# Minibinder design against a DUF3219 domain protein

The binder covers an exposed strand edge, a neighbouring helical face and an adjoining loop on its target, a DUF3219 domain-containing protein from Bacillales. Structures and outcomes alike are computed rather than measured, with binding judged from modelled interfaces.

Target sequence: MVRNIVLNDTEIEVKHYDRKTEEGHQVVSFIFDVTSEEYHDVTVLLYKGTFDTRIPEEGLDFRGTIINYSTSLDNLYEEGQTGEFRVTLQEV

Starting 85-residue binder: NEFFRNFLRFLLRGEFYARLKDGKKYRVVVKEDEKTGELTITASNEDEVYEITMSEDELEEALDARPDVEPHQVIVELFGELIAQ

Predicted starting complex, target first:
């Protein structure tokens, strides 16, 4: 099971990972937890939208763009909270 | 403004869940009308649906008015007045 994905130079520890190929393109979905303290930096990263994506455990390296996301936003702006981000990338 | 454009692009590609002022959780989705460019922000759960329409400029102004509030929270607060009707 893949445990880490790298977006640009930021390593993200994932708790769920799925990969498939659609029309010759990689499509990767993953889930990770984000604390209130991490929220700002994570969103700044994700708002870039397109990343040099590496999945070392599978030997994959591709440029991916976000085609779907979902987040559980339960007052992540308050100290001590943890949210969940689900992201799907598609190879460009 | 590059930050706003990136945020809007991100916002249009997904959904988020937030608790509104009635204490209930809603699925929030933003869509853009291809013909007018107008944004529709929908908050829904199994019982209720609330909808706001605004321009991209109006959303950008709302974010700029509260630069120390996270953008998703600014959107949540837009529904606060609507639910109080």
């Amino acid at each position: 099971m893949v445990r880490n994905i790298v977006l640009n130079d930021t390593e993200i520890e994932v708790k769920h990972y799925d990969r498939k190929t659609e029309e010759g393109h990689q499509v990767v979905s993953f889930i990770f937890d984000v604390t209130s303290e991490e929220y700002h930096d994570v969103t700044v990263l994700l708002y870039k939208g397109t990343f040099d994506t590496r999945i070392p455990e599978e030997g994959l390296d591709f440029r991916g763009t976000i085609i779907n996301y979902s987040t559980s936003l339960d007052n992540l702006y308050e100290e001590g909270q943890t949210g969940e981000f689900r992201v799907t990338l598609q190879e460009v | 403004n590059e930050f706003f454009r990136n945020f809007l692009r991100f916002l249009l590609r997904g959904e988020f869940y937030a608790r509104l002022k009635d204490g209930k959780k809603y699925r929030v989705v933003v869509k853009e009308d291809e013909k007018t460019g107008e944004l529709t922000i929908t908050a829904s759960n199994e019982d209720e649906v609330y909808e706001i329409t605004m321009s991209e400029d109006e959303l950008e102004e709302a974010l700029d008015a509260r630069p120390d509030v996270e953008p998703h929270q600014v959107i949540v607060e837009l529904f606060g007045e609507l639910i109080a009707q």

The binder's first helix lies against target Y47, its first strand pairs with target Y69 to L73, and its third helix meets target Y39, Y47, L73 and Y77. Each trial mutates the parent sequence, meaning the best design so far. Residues are the binder's unless marked as the target's.

1. Given F3L+E70W+P71Q, the model would expect essentially unaltered binding. Loop residue W70 spreads beyond target Y39 onto T35, S36, L73 and L76, and Q71 hydrogen-bonds to target Y47. However, L3 only grazes that tyrosine and H72 loses it, so gains and losses may cancel. The parent sequence stays.

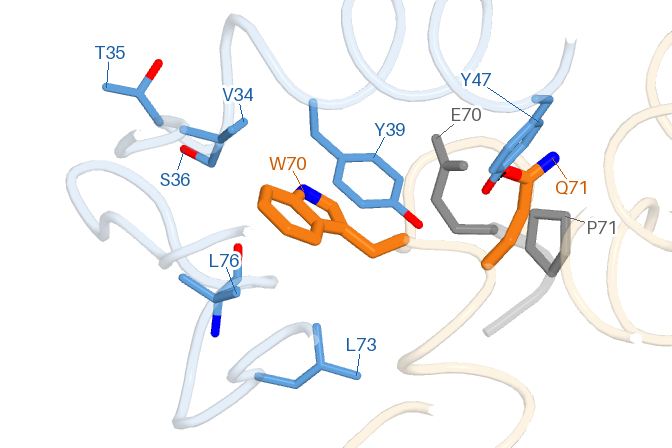
E70W+P71Q near target Y39, Y47 and L73, with old side chains gray, new ones orange and target residues blue. Only one of the repeated predictions is pictured each time, with dashes for its possible hydrogen bonds; only those that persist from model to model count as bonds in the text.

2. Once R13K+K25R is considered, binding is expected to increase relative to the parent sequence. In the first helix, K13 keeps arginine's bonds to target I66 and Y69, adding packing against target I67 and a backbone bond to target N68. On the second strand, R25 turns a marginal contact with target D74 into a salt bridge and hydrogen-bonds to target S72, as suits its forked guanidinium group. Either mutation could be responsible, and both are carried forward.

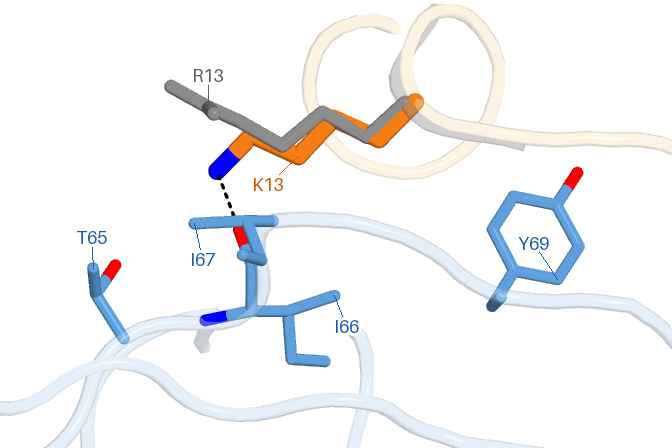
R13K beside target I66, I67 and Y69.

3. Given F3Y+L11W+K13M, the variant is expected to fall short of the parent sequence in binding. These first-helix mutations leave no reliable model of the complex. Tryptophan may crowd target Y69, and methionine lacks lysine's hydrogen-bonding tip, but the cause is unresolved.

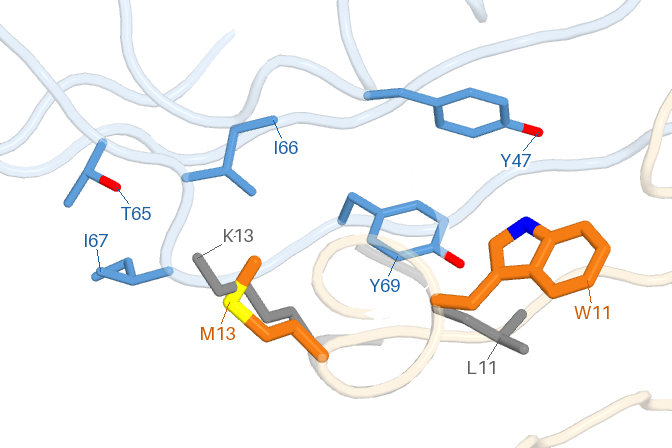
L11W+K13M near target Y47, I66 and Y69.

4. The predicted annotation for F3V+K13Y+A18H is strongly affinity-reducing. The binder cannot be placed with confidence. Valine offers target Y47 less surface, tyrosine replaces a flexible lysine beside target I66, and histidine adds bulk near target D74; any could contribute.

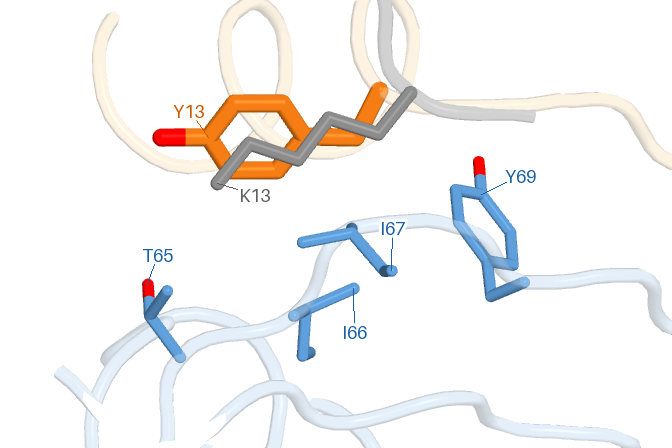
K13Y beside target I66, I67 and Y69.

5. Should G14L+Y17Q+R25H be made, recognition of the target is predicted to deteriorate. The new contacts are uncertain. Losing the loop glycine may strain the entry to the pairing strand, which carries Y17, and histidine probably cannot reproduce R25's links to target S72 and D74.

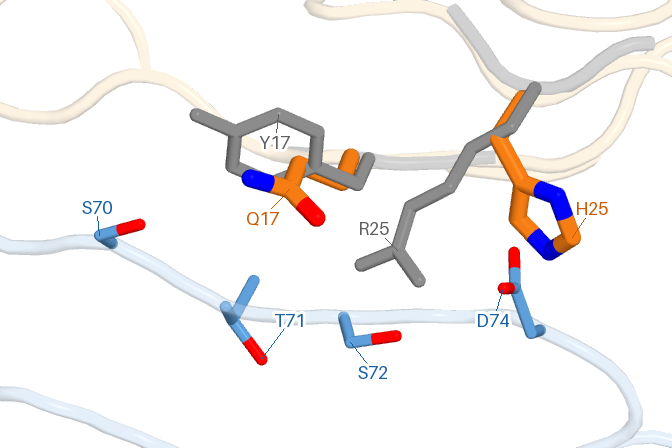
Y17Q+R25H laid onto the parent's pose, near target T71, S72 and D74.

6. Given F3W+F7Y+F16L, the model would expect binding to be about unaltered. Y7 still rests against target Y47, and L16 covers target T71 and L73 as phenylalanine did, suggesting that this contact needs no ring. W3 only brushes target Y47, and a few contacts lapse elsewhere, including H72's bond to target Y39. The mutations are not kept.

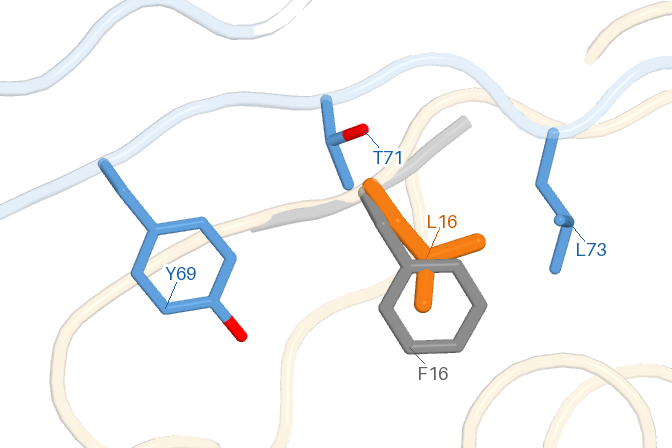
F16L beside target Y69, T71 and L73.

7. With F3I+L11R+R19A, binding is expected to decrease sharply relative to the parent sequence. No dependable arrangement emerges. Alanine cannot form R19's salt bridge with target D74, isoleucine removes a ring from beside target Y47, and R11 brings charge near target Y69. Their effects cannot be separated.

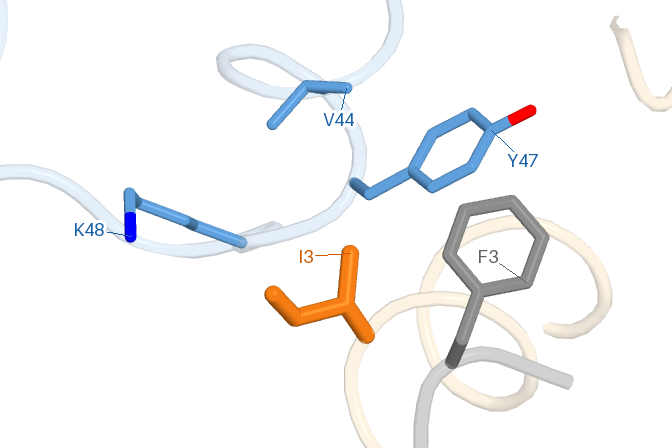
F3I near target V44, Y47 and K48.

8. Given H72F, the variant is expected to far surpass the parent sequence in binding. In the third helix, histidine hydrogen-bonds to target Y39 and Y47. Phenylalanine gives up those bonds, keeps the packing against target Y47 and L73, and also reaches target Y69. L11 gains a backbone bond to that tyrosine, while R19 loses its salt bridge. This aromatic and aliphatic site apparently prefers a nonpolar ring to a polar one. H72F is carried forward.

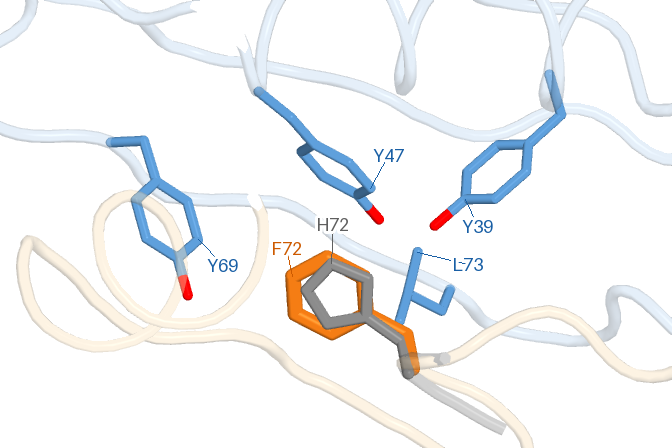
H72F among target Y39, Y47, Y69 and L73.

9. The predicted annotation for E46D is roughly affinity-neutral. Neither acid makes a lasting target contact from this loop, and the shorter one preserves the charge. The parent sequence stays.

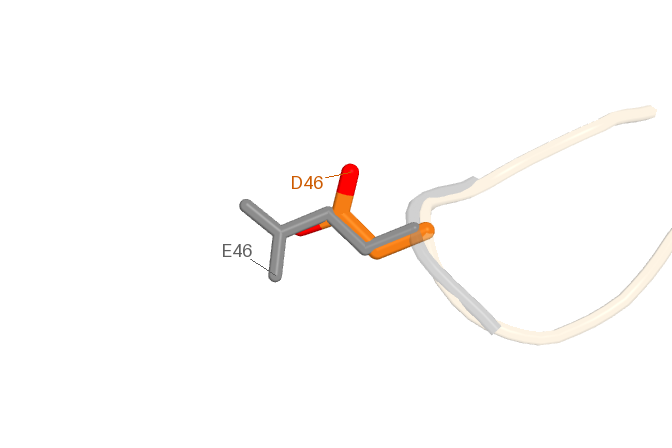
E46D, with no target residue close enough to draw.

10. Should F10Y+Y17F be made, recognition is predicted to deteriorate. Y10 touches the same target residues as F10 (L46, Y47, I66 and Y69), but may pay for burying a hydroxyl among them. F17 keeps the strand pairing yet loses tyrosine's packing against target S72. Either change could explain the decline.

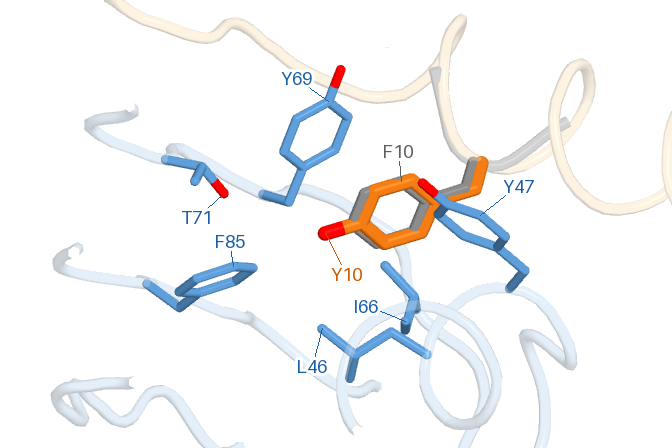
F10Y among target L46, Y47, I66 and Y69.

11. Given E70D+F72H+Q73E, the model would expect greatly diminished binding. H72 regains its hydrogen bonds but leaves target Y69, reversing trial 8 and probably explaining much of the loss. In addition, the shorter D70 bonds to target Y39 instead of target H40, and E73 loses glutamine's hydrogen bond to target Y77.

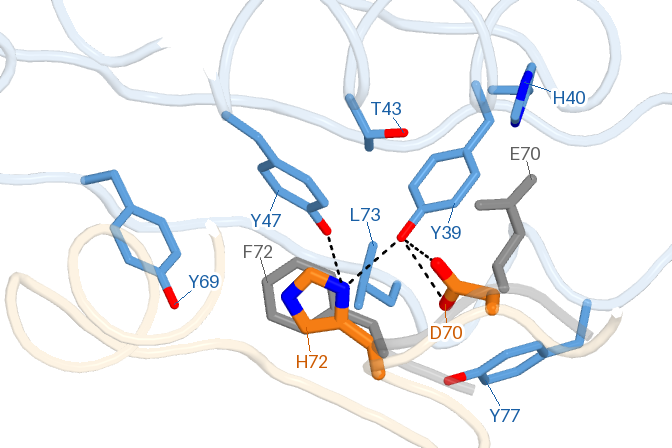
E70D+F72H near target Y39, H40, Y47 and Y69.

12. Once L11M+K13L+F72R is considered, binding is expected to drop far below that of the parent sequence. The complex cannot be modelled reliably. Arginine would put a charge where phenylalanine outperforms histidine, a plausible liability, while leucine removes the amine at position 13.

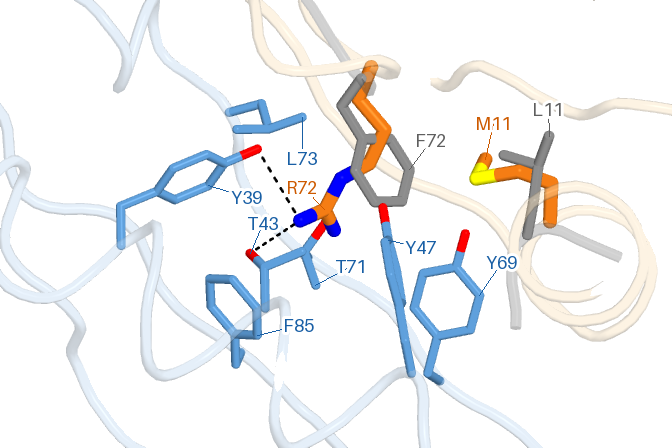
L11M+F72R near target Y47, Y69 and L73.

13. Given E15D+F16D, the variant is expected to roughly equal the parent sequence in binding. D15 preserves the strand pairing and the bond to target S70. D16 exchanges packing against target T71 and L73 for hydrogen bonds to target Y69 and T71. These and a restored R19 salt bridge may offset F72's lost contacts with target Y47 and Y69. Neither mutation is kept.

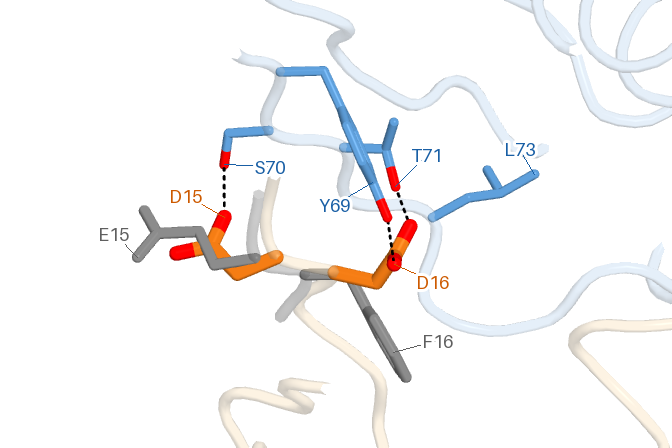
E15D+F16D along target Y69, S70, T71 and L73.

14. The predicted annotation for Y26H+E32Q+E77I is affinity-enhancing. Second-strand positions 26 and 32 have no persistent target contact before or after, and third-helix I77 loses glutamate's faint touch on target Y77. The contacts do not explain the gain. All three mutations are carried forward.

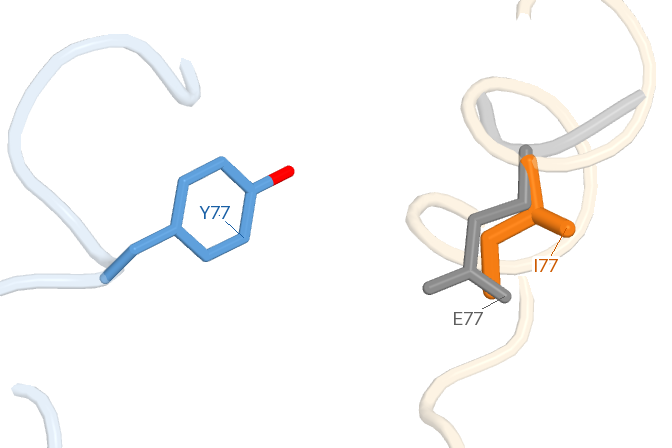
Binder mutation E77I near target Y77.

15. Should F16V+R25K be made, recognition is predicted to weaken. V16 still meets target T71 and L73 and adds target Y69. K25 retains the salt bridge to target D74, but loses the packing there and the bond to target S72. Since variants with leucine or aspartate at 16 hold level, R25K is the likelier cause, though it is not isolated.

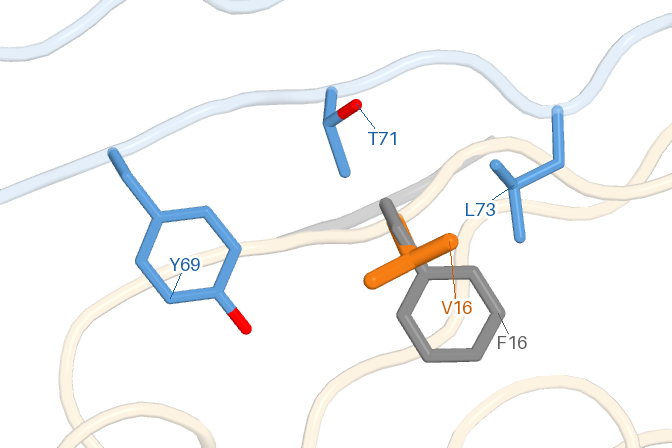
F16V beside target Y69, T71 and L73.

16. Given F10Y+E15V, the model would expect much weaker binding. No trustworthy placement is found. Valine cannot make glutamate's side-chain bond to target S70, and this second decline involving Y10 fits the idea that its hydroxyl is unwelcome.

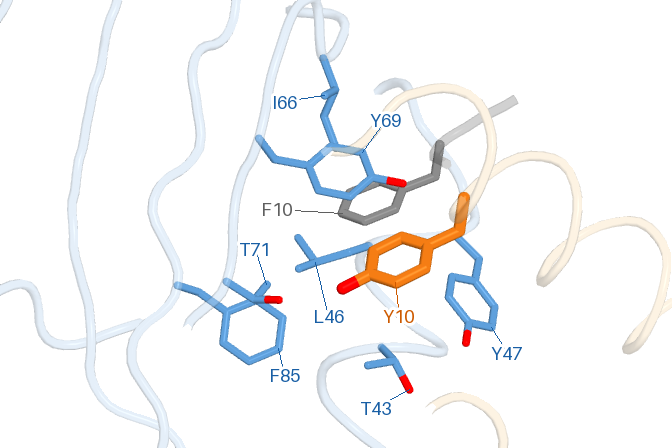
F10Y near target L46, Y47, I66 and Y69.

17. With F10L+R19M+E70F, binding is expected to decrease greatly relative to the parent sequence. The smaller L10 no longer reaches target I66. F70 adds contact with target S36 but forfeits the hydrogen bond to target H40, while position 19 remains peripheral. K13, E15 and F72 each lose a contact too, suggesting a wider loosening.

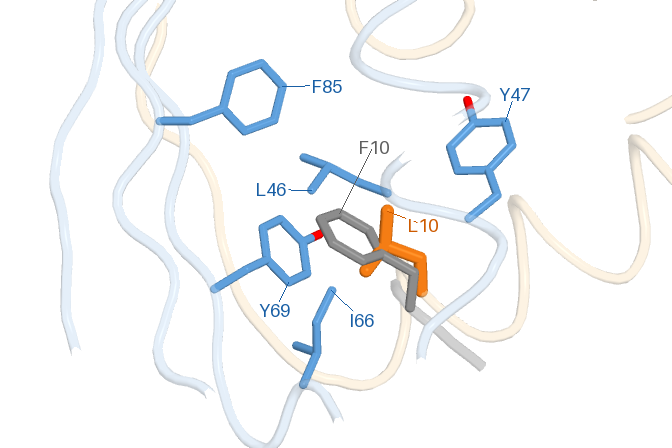
F10L among target L46, Y47, I66 and Y69.

18. Given K13R+Q32R+F72H, the variant is expected to fall far short of the parent sequence in binding. H72 again trades packing against target Y69 for polar bonds, probably the main cost. R13 loses lysine's packing against target I66 and the backbone bond to target N68, and R32 makes no stable contact. R19's salt bridge returns without rescuing the design.

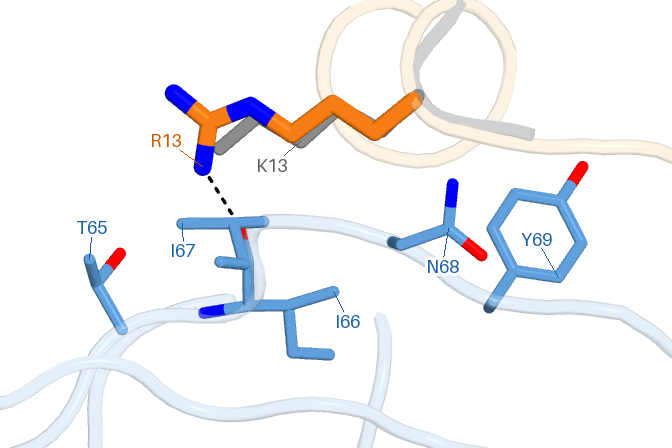
K13R beside target I66, I67, N68 and Y69.

19. The predicted annotation for F7L+Y17W+Q73H is affinity-reducing. L7 still touches target Y47, although N6 no longer does, and W17 preserves the strand pairing and contact with target S72. H73 stays against target Y77 but loses the hydrogen bond. That loss or thinner coverage of target Y47 may be responsible.

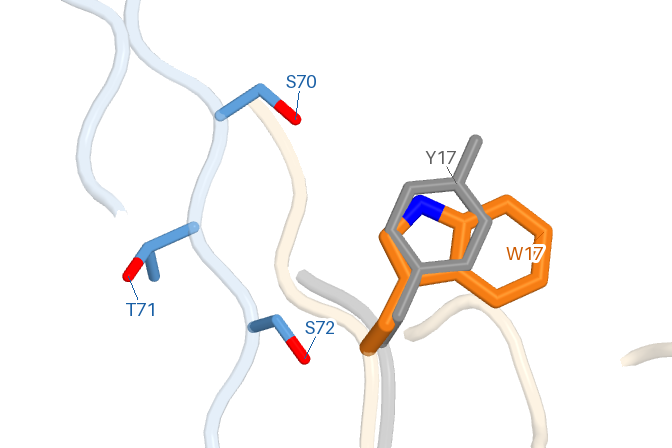
Y17W beside target S70, T71 and S72.

The best design overall comes from trial 14 and carries R13K+K25R+Y26H+E32Q+H72F+E77I. Its interface is modelled with confidence, and it is predicted to bind far better than the starting binder.

Final sequence: NEFFRNFLRFLLKGEFYARLKDGKRHRVVVKQDEKTGELTITASNEDEVYEITMSEDELEEALDARPDVEPFQVIVILFGELIAQ

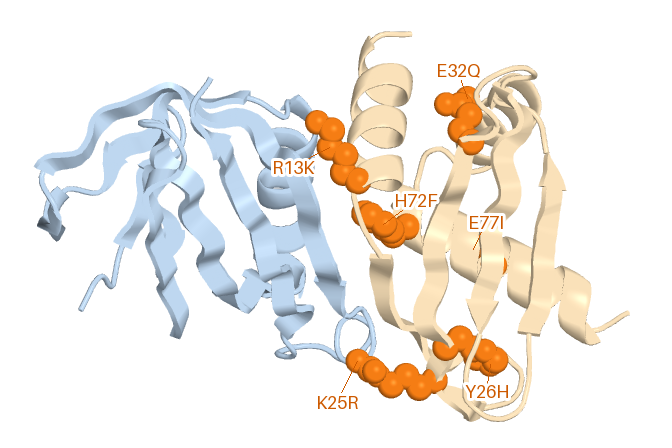
The final complex, with the target pale blue, the binder pale orange and side chains that differ from the start as orange spheres.

The predictions favor nonpolar rings against the patch around target Y47 and Y69. F72 has the clearest support, from a single mutation. F10, which also reaches target L46 and I66, appears preferable to tyrosine or leucine, though it only changes alongside other residues. Next to this patch, the backbones of K13, E15 and Y17 pair with the target strand, while position 16 can accommodate quite different side chains.

Around the rim, the favored design has lysine at 13 beside target I66 and I67, arginine at 25 spanning target S72 and D74, and hydrogen-bonding side chains at 15, 70 and 73 for target S70, H40 and Y77, respectively. The predictions argue against histidine at 72 and, less directly, against charge there, a hydroxyl or smaller side chain at 10, and replacing L11, K13 or R25.